# Nanobody edits against a *Vibrio rotiferianus* GGDEF domain-containing protein

A loop phenylalanine marks the binding site on the target, a GGDEF domain-containing protein from *Vibrio rotiferianus*. The binder is a nanobody of 119 residues. All structures and binding outcomes here are computed rather than measured.

Target sequence: MRNQASSMITGIDDFKAINDTYGHSAGDAILKEFAIRVKGHTRNTDIFSRFGGEEFILLIPNTFLATANKKAQKILQSISMEPFVIDGKVINVTSSIGVAEGNFNDNFNLDALISNADKALYSAKMNGKNRVEVYKL

Starting binder: QVQLVESGGGLVQAGGSLRLSCAASGSKFTILEMGWYRQAPGKQRELVATIHMLGSTNYADSVKGRFTISRDNAKNTVYLQMNSLKPEDTAVYYCRHDVIVELVLYEYWGQGTQVTVSS

A model of the two together, with the target as the first chain:
């Protein structure tokens, strides 16, 4: 069986600074709203899960890299262009997103797909944040 | 399917240490996140610690500095090293993993292991 899939790992830029400025309660509220916005760009067949303290993973079955990149760009803009309103305060948040493509044959092991998206996320953070990077094969 | 088996619980005096293990077994699975939760009598189940597949960890405030989560990817096993144990740490400890099997995300729980810390 051939399965084309893409992954992205997305994280909130400068989340420690947000917590330091507004407190951990506000940081938790920002995480909740961030997850709601990302989930709003997902289909029922997608896997969306928290992946770390401020990072989330999205696995997108039957999806080529170009389509996943378009979705990542929409997520990026949803986070940066619409401010977060927490306890009446307007907080501007950006995200970094790493995107990768893979093929899920019989083994169903996703390690390489996830690892490649993480490498791309690292590149996005190193290249200025608030951006999508695609893992190049 | 994936099965989680906890071990390492028991009775220990305050100030002592225990090491919990949770081994995941099954075929063709990927674990996104491994974690430990606990539930004391009459209380809600609470997060203790998590570690995701790329190594990032998270701890409840009540255990920071005393508990350490770690993993052995070759054995699909997560560990919880519990030092400086207090009577308040008495609970049933559950491992919980987010696992992908055949492109479906599942939540798996262990059966729980009792940790009792005597004063």
């Amino acid at each position: 069986m051939r399965n084309q899939a893409s992954s992205m790992i997305t994280g909130i830029d400068d989340f420690k600074a947000i917590n330091d400025t507004y407190g951990h309660s506000a940081g938790d509220a920002i995480l909740k709203e961030f997850a709601i916005r990302v989930k709003g760009h997902t289909r029922n067949t997608d896997i969306f899960s928290r992946f770390g303290g401020e990072e989330f993973i999205l696995l997108i079955p039957n999806t080529f890299l170009a389509t996943a990149n378009k979705k990542a760009q929409k997520i990026l803009q949803s986070i940066s262009m619409e401010p977060f309103v927490i306890d009446g305060k307007v907080i501007n948040v950006t995200s970094s997103i790493g995107v990768a493509e893979g093929n899920f044959n019989d083994n169903f092991n996703l390690d390489a797909l996830i690892s490649n998206a993480d490498k791309a996320l690292y590149s996005a953070k190193m290249n200025g944040k608030n951006r999508v990077e695609v893992y190049k094969l | 399917q994936v099965q989680l088996v906890e071990s390492g619980g028991g009775l220990v005096q305050a100030g002592g240490s225990l090491r919990l293990s949770c081994a995941a077994s099954g075929s063709k699975f990927t674990i996104l996140e491994m974690g430990w939760y606990r539930q004391a009598p009459g209380k809600q189940r609470e997060l203790v610690a998590t570690i995701h597949m790329l190594g990032s960890t998270n701890y409840a405030d009540s255990v920071k500095g005393r508990f350490t989560i770690s993993r052995d990817n070759a054995k699909n096993t997560v560990y919880l090293q519990m030092n400086s144990l207090k009577p308040e740490d008495t609970a049933v400890y559950y491992c919980r993993h987010d696992v992908i099997v055949e492109l479906v995300l599942y939540e798996y729980w262990g059966q729980g292991t009792q940790v009792t810390v005597s004063s």

Numbering is sequential along each chain and follows no antibody scheme. Initially, binder His52, Met53 and Leu54 in CDR2 gather around that phenylalanine, target Phe51. In CDR1, Thr30 meets target Leu110 and Leu32 meets target Ile57, while Ile100, Leu103 and Leu105 in CDR3 cover target Ile47, Phe104 and Leu110. Each round edits the best binder so far, the incumbent.

## Round 1: V104L and L105W

In the V104L/L105W variant, predicted binding is weaker than in the incumbent. Binder Leu105 originally rests on target Ile47, which Val104 only grazes. The variant cannot be placed reliably. Tryptophan may be too bulky here, but the edits are not tested apart, and both are dropped.

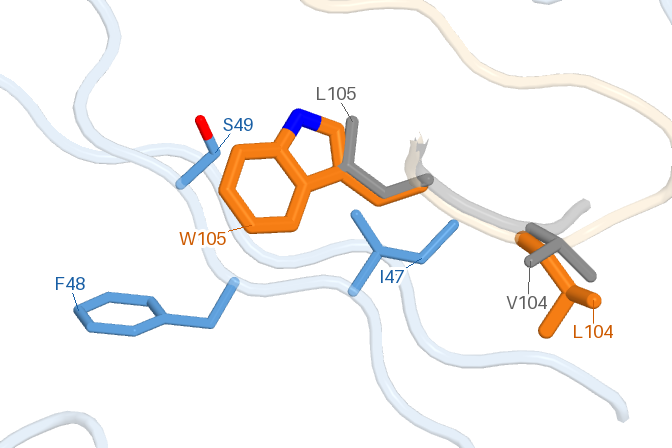
V104L and L105W are laid onto the earlier pose beside target Ile47, Phe48 and Ser49, with old side chains gray, new ones orange and target residues blue. Dashes in these pictures mark polar contacts in a single prediction; the text goes by what most predictions agree on, which may be fewer bonds.

## Round 2: L103R

With L103R, modelled binding suffers. Binder Leu103 lies against target Phe104 and Leu110, whereas the arginine variant has no dependable pose. Burying a charge among these nonpolar side chains is probably costly, and the incumbent stands.

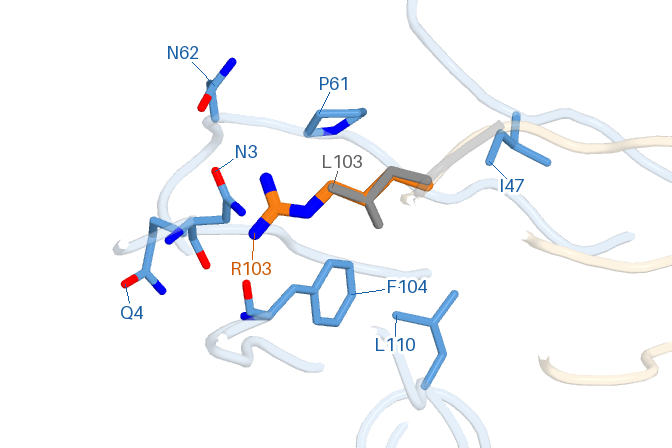
L103R is overlaid on the earlier pose near target Ile47, Pro61, Phe104 and Leu110.

## Round 3: T30W

T30W pushes predicted binding downward. The small binder Thr30 sits against target Leu110, and the position of its replacement is uncertain. There may be too little room for an indole ring, and threonine stays.

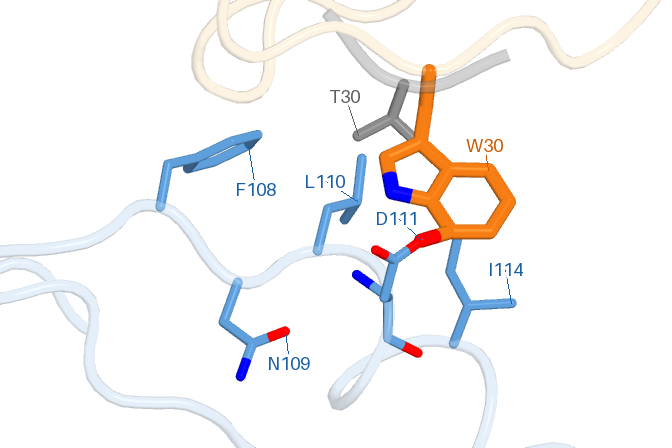
T30W is shown with target Phe108, Leu110, Asp111 and Ile114.

## Round 4: K28H and M53L

Computed binding after K28H and M53L is about on par with that of the incumbent. Binder Lys28 brushes target Asp106 and Asn107, while His28 finds no lasting partner. Binder Leu53 keeps the methionine's contact with target Ile114 but loses that with Phe51. The effects may be small or may cancel, and the pair is not adopted.

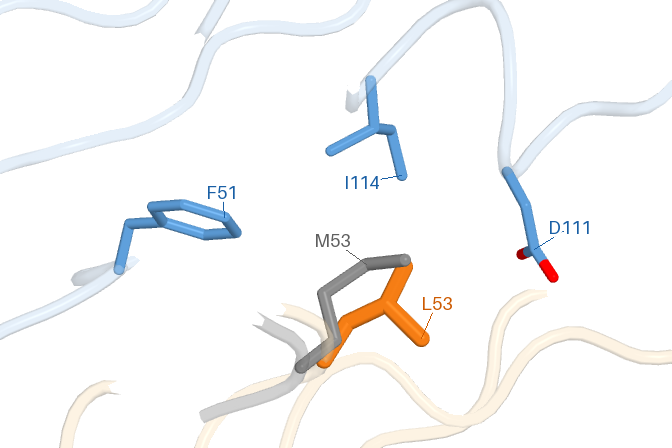
M53L is shown among target Phe51, Asp111 and Ile114.

## Round 5: T30I

T30I registers as a predicted loss of affinity. The contact of binder Thr30 with target Leu110 gives way to an uncertain pose. Isoleucine keeps threonine's β-branch but is larger and lacks the hydroxyl. Together with T30W, this suggests that small size, polarity or both matter here, and Thr30 remains.

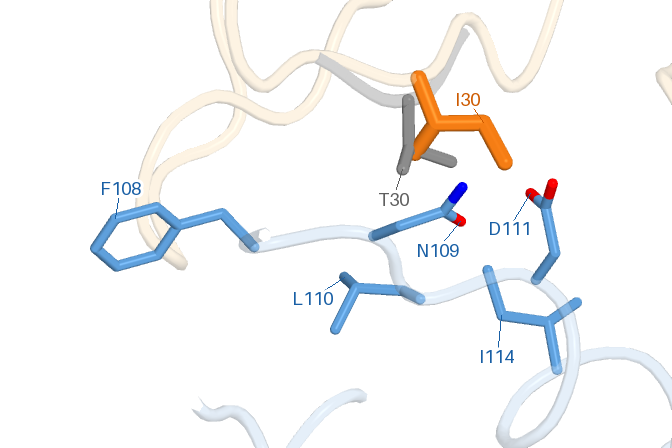
T30I is superposed on the earlier pose beside target Phe108, Asn109 and Leu110.

## Round 6: L105I

In the L105I variant, the modelled association is weaker than in the incumbent. Binder Leu105 leans on target Ile47, but its isomer yields no trustworthy placement. Because hydrophobicity hardly changes, the position of the branch probably matters. Leucine is retained.

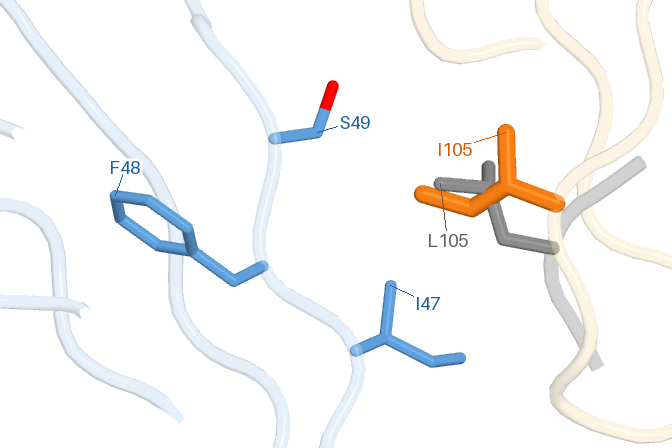
L105I appears with target Ile47, Phe48 and Ser49.

## Round 7: L54V and L103Y

With L54V and L103Y, predicted binding suffers. Binder Leu54 contacts target Phe51 and Asp118, and binder Leu103 contacts target Phe104 and Leu110. The new contacts are unresolved. Valine's shorter reach or tyrosine's hydroxyl in nonpolar surroundings could be responsible, and neither edit is kept.

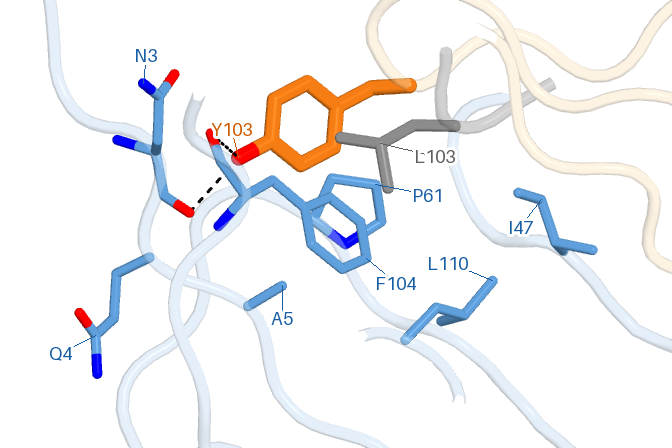
L103Y is shown near target Ala5, Ile47, Pro61, Phe104 and Leu110.

## Round 8: L54M, I100A, L103F and L105M

Together, L54M, I100A, L103F and L105M push computed binding downward. They alter a CDR2 contact with target Phe51 and Asp118 along with the CDR3 cover over target Ile47, Phe104 and Leu110, and no reliable pose results. Alanine removes considerable nonpolar surface, but the loss cannot be assigned to one edit. The incumbent stands.

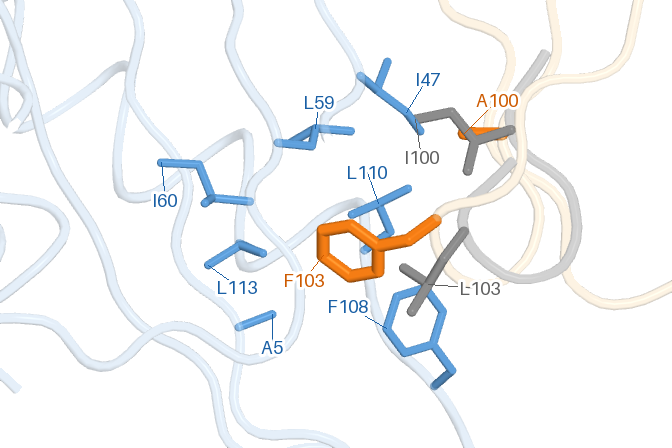
L103F and I100A are shown with target Ala5, Ile47, Leu59, Phe108 and Leu110.

## Round 9: I100V

Predicted binding after I100V is better than that of the incumbent. Binder Val100 touches target Ile47 and Leu110 just as isoleucine does, so these contacts do not explain the gain. Trimming one carbon while keeping a branched, nonpolar side chain may let CDR3 settle more comfortably. I100V is carried forward.

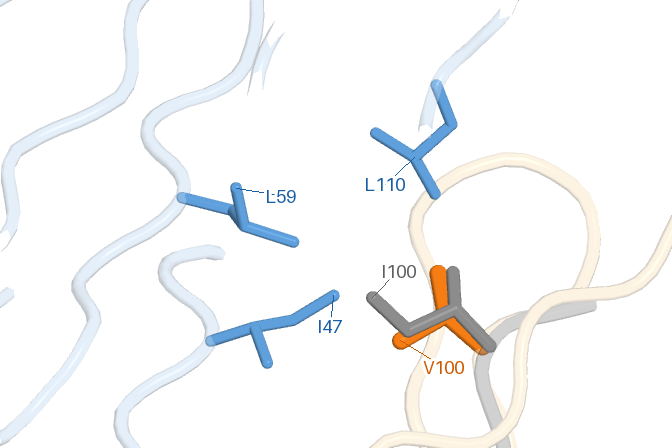
I100V is shown beside target Ile47, Leu59 and Leu110.

## Round 10: L54I, S56D, V104G and L105F

L54I, S56D, V104G and L105F register as a large predicted loss of affinity. In the incumbent, binder Leu54 meets target Phe51, Ser56 meets target Gly52, and Leu105 and, marginally, Val104 meet target Ile47. The variant has no settled pose. Aspartate could be repelled by target Glu55 and Asp118, and glycine could loosen CDR3, but neither cause is isolated. All are discarded.

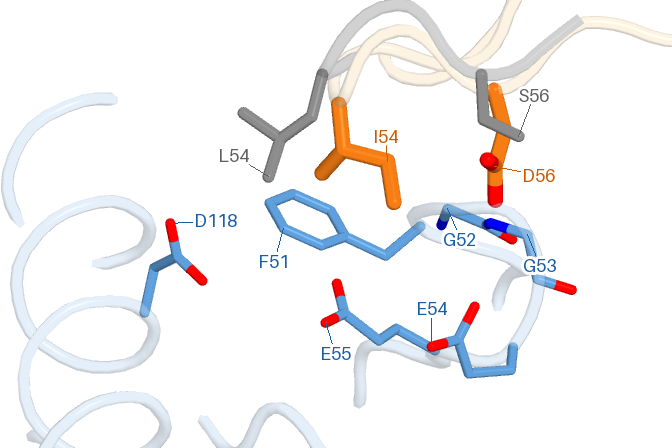
L54I and S56D are laid onto the earlier pose near target Phe51, Gly52, Glu55 and Asp118.

## Round 11: L32F

In the L32F variant, predicted binding is far weaker than in the incumbent. Binder Leu32 by now only skims target Ile47, Ser49 and Ile114, and phenylalanine cannot be positioned with confidence. A rigid ring may overfill the space between the proteins. The edit is rejected.

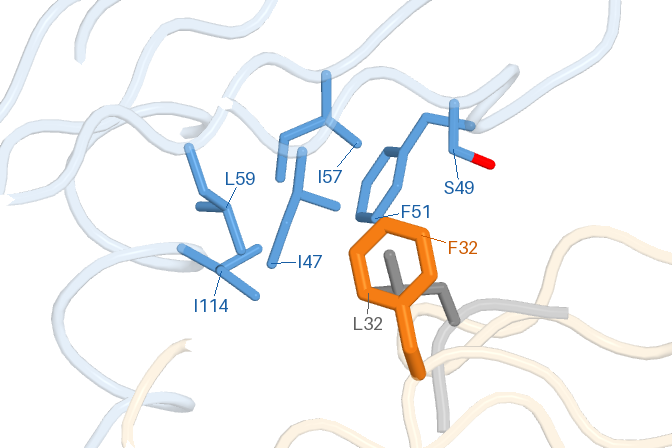
L32F is shown among target Ile47, Ser49, Phe51, Ile57 and Ile114.

## Round 12: L32A

With L32A, modelled binding suffers severely. The light contacts of binder Leu32 with target Ile47, Ser49 and Ile114 again give way to an uncertain pose, and alone they do not explain so large a loss. Alanine may leave a cavity where phenylalanine crowds, which would make leucine a close fit. It stays.

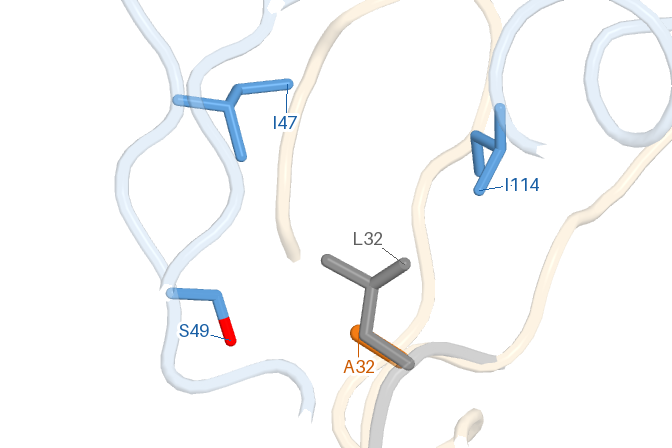
L32A is overlaid on the earlier pose with target Ile47, Ser49 and Ile114.

## Round 13: L103W

L103W pushes predicted binding upward. In the incumbent, binder Leu103 reaches target Pro61 and Phe104. Tryptophan keeps both and adds target Ala5, Leu59, Phe108 and Leu110. Elsewhere, binder Thr30 gains a hydrogen bond to the backbone of target Leu110, and binder Leu54 gains contact with target Ile114.

The broad, largely nonpolar indole appears to fill a hydrophobic recess that leucine only partly occupies, consistent with the poor showing of arginine. Tyrosine and phenylalanine appear here only alongside other edits, so their own effects are unknown. L103W joins the incumbent.

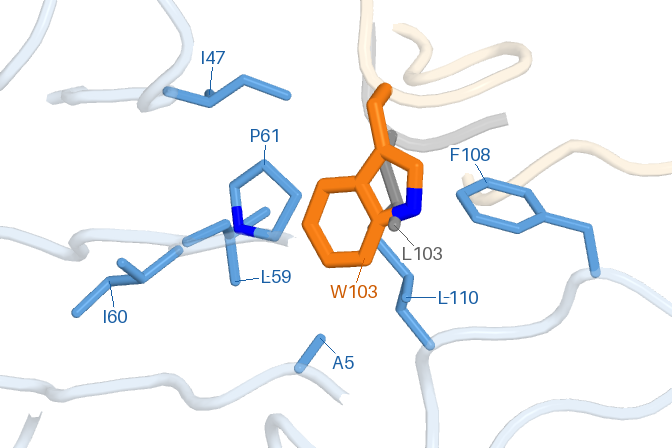
L103W is shown with target Ala5, Leu59, Pro61, Phe108 and Leu110.

## Round 14: M53L and V104Q

Computed binding after M53L and V104Q is better than that of the incumbent. Binder residue 53 contacts target Phe51, Asp111 and Ile114 both before and after, and binder residue 104 still only grazes target Ile47, so the contacts leave the gain unexplained. Leucine has less flexibility to lose than methionine, and glutamine may suit a partly exposed position. The neutral result of M53L with K28H in round 4, on a different background, does not settle which edit helps. Both are carried forward.

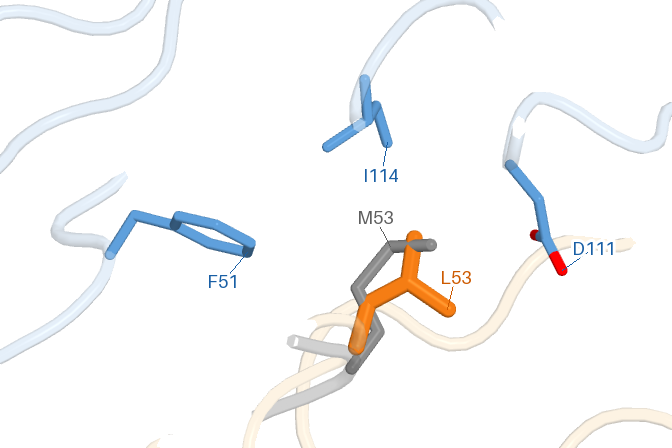
M53L appears beside target Phe51, Asp111 and Ile114.

## Round 15: E102G

E102G registers as roughly neutral for predicted affinity. Binder residue 102 makes only glancing contact with target Phe108, whether as glutamate or glycine, so the side chain probably contributes little. The incumbent keeps Glu102.

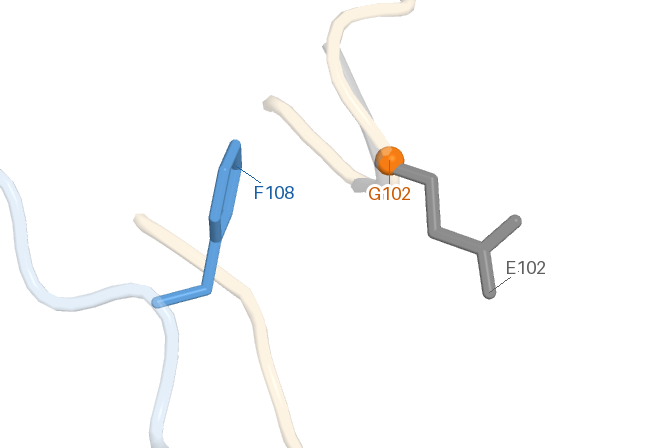
E102G is shown next to target Phe108.

## Round 16: E33V, H52N, L54M and S56R

In the E33V/H52N/L54M/S56R variant, predicted binding is stronger than in the incumbent. Binder Glu33 has no persistent partner, whereas Val33 lies against target Phe51. Binder Asn52 preserves the histidine's contact with that same residue and adds a hydrogen bond to its backbone. Binder Met54 retains target Phe51, Ser115 and Asp118 but gives up Ile114, and binder Leu32 regains target Ile57.

Binder Ser56 has no stable contact at this stage, while Arg56 forms salt bridges with target Glu55 and Asp118. Charge complementarity and fuller burial of the phenylalanine are plausible contributors, although no single edit can be credited. All four are kept.

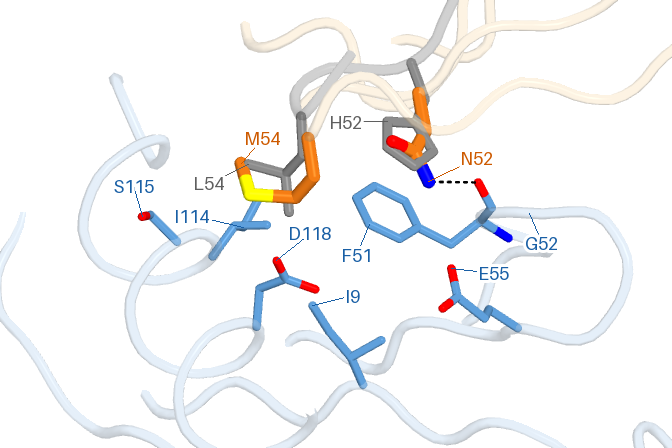
L54M and H52N are shown with target Phe51, Gly52, Ile114, Ser115 and Asp118.

## The resulting design

The best design overall carries E33V, H52N, M53L, L54M, S56R, I100V, L103W and V104Q. It is predicted to bind far better than the starting nanobody, and its interface is modelled with confidence.

Final binder: QVQLVESGGGLVQAGGSLRLSCAASGSKFTILVMGWYRQAPGKQRELVATINLMGRTNYADSVKGRFTISRDNAKNTVYLQMNSLKPEDTAVYYCRHDVVVEWQLYEYWGQGTQVTVSS

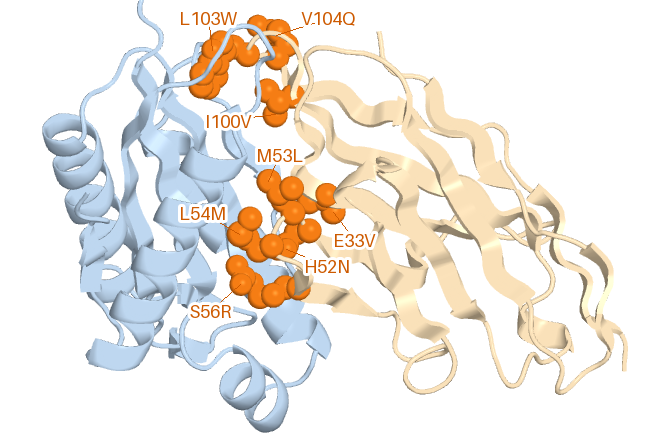
The whole final complex shows the target in pale blue and the binder in pale orange, with side chains that differ from the start as orange spheres.

## What the target wants from a binder

The predictions favor nonpolar side chains around target Phe51, supplied by binder Leu32, Val33, Leu53 and Met54, with Asn52 hydrogen bonding to its backbone. Beside this cluster, target Glu55 and Asp118 appear to suit a long, positive side chain at binder position 56.

In CDR3, they favor tryptophan at 103, spread across target Ala5, Ile47, Leu59, Ile60, Pro61, Phe104 and Phe108, with valine at 100 and leucine at 105 against target Ile47. In CDR1, the small, polar Thr30 hydrogen bonds to the backbone of target Phe108 and Leu110. Binder positions 28, 102 and 104 seem peripheral.

Within the binder, the predictions argue most clearly against enlarging or shrinking Leu32, however light its contacts look. They also disfavor larger hydrophobic residues at 30, a positive charge at 103 and β-branching at 105. An acidic residue at 56 is suspect as well, though that evidence comes only from combined edits.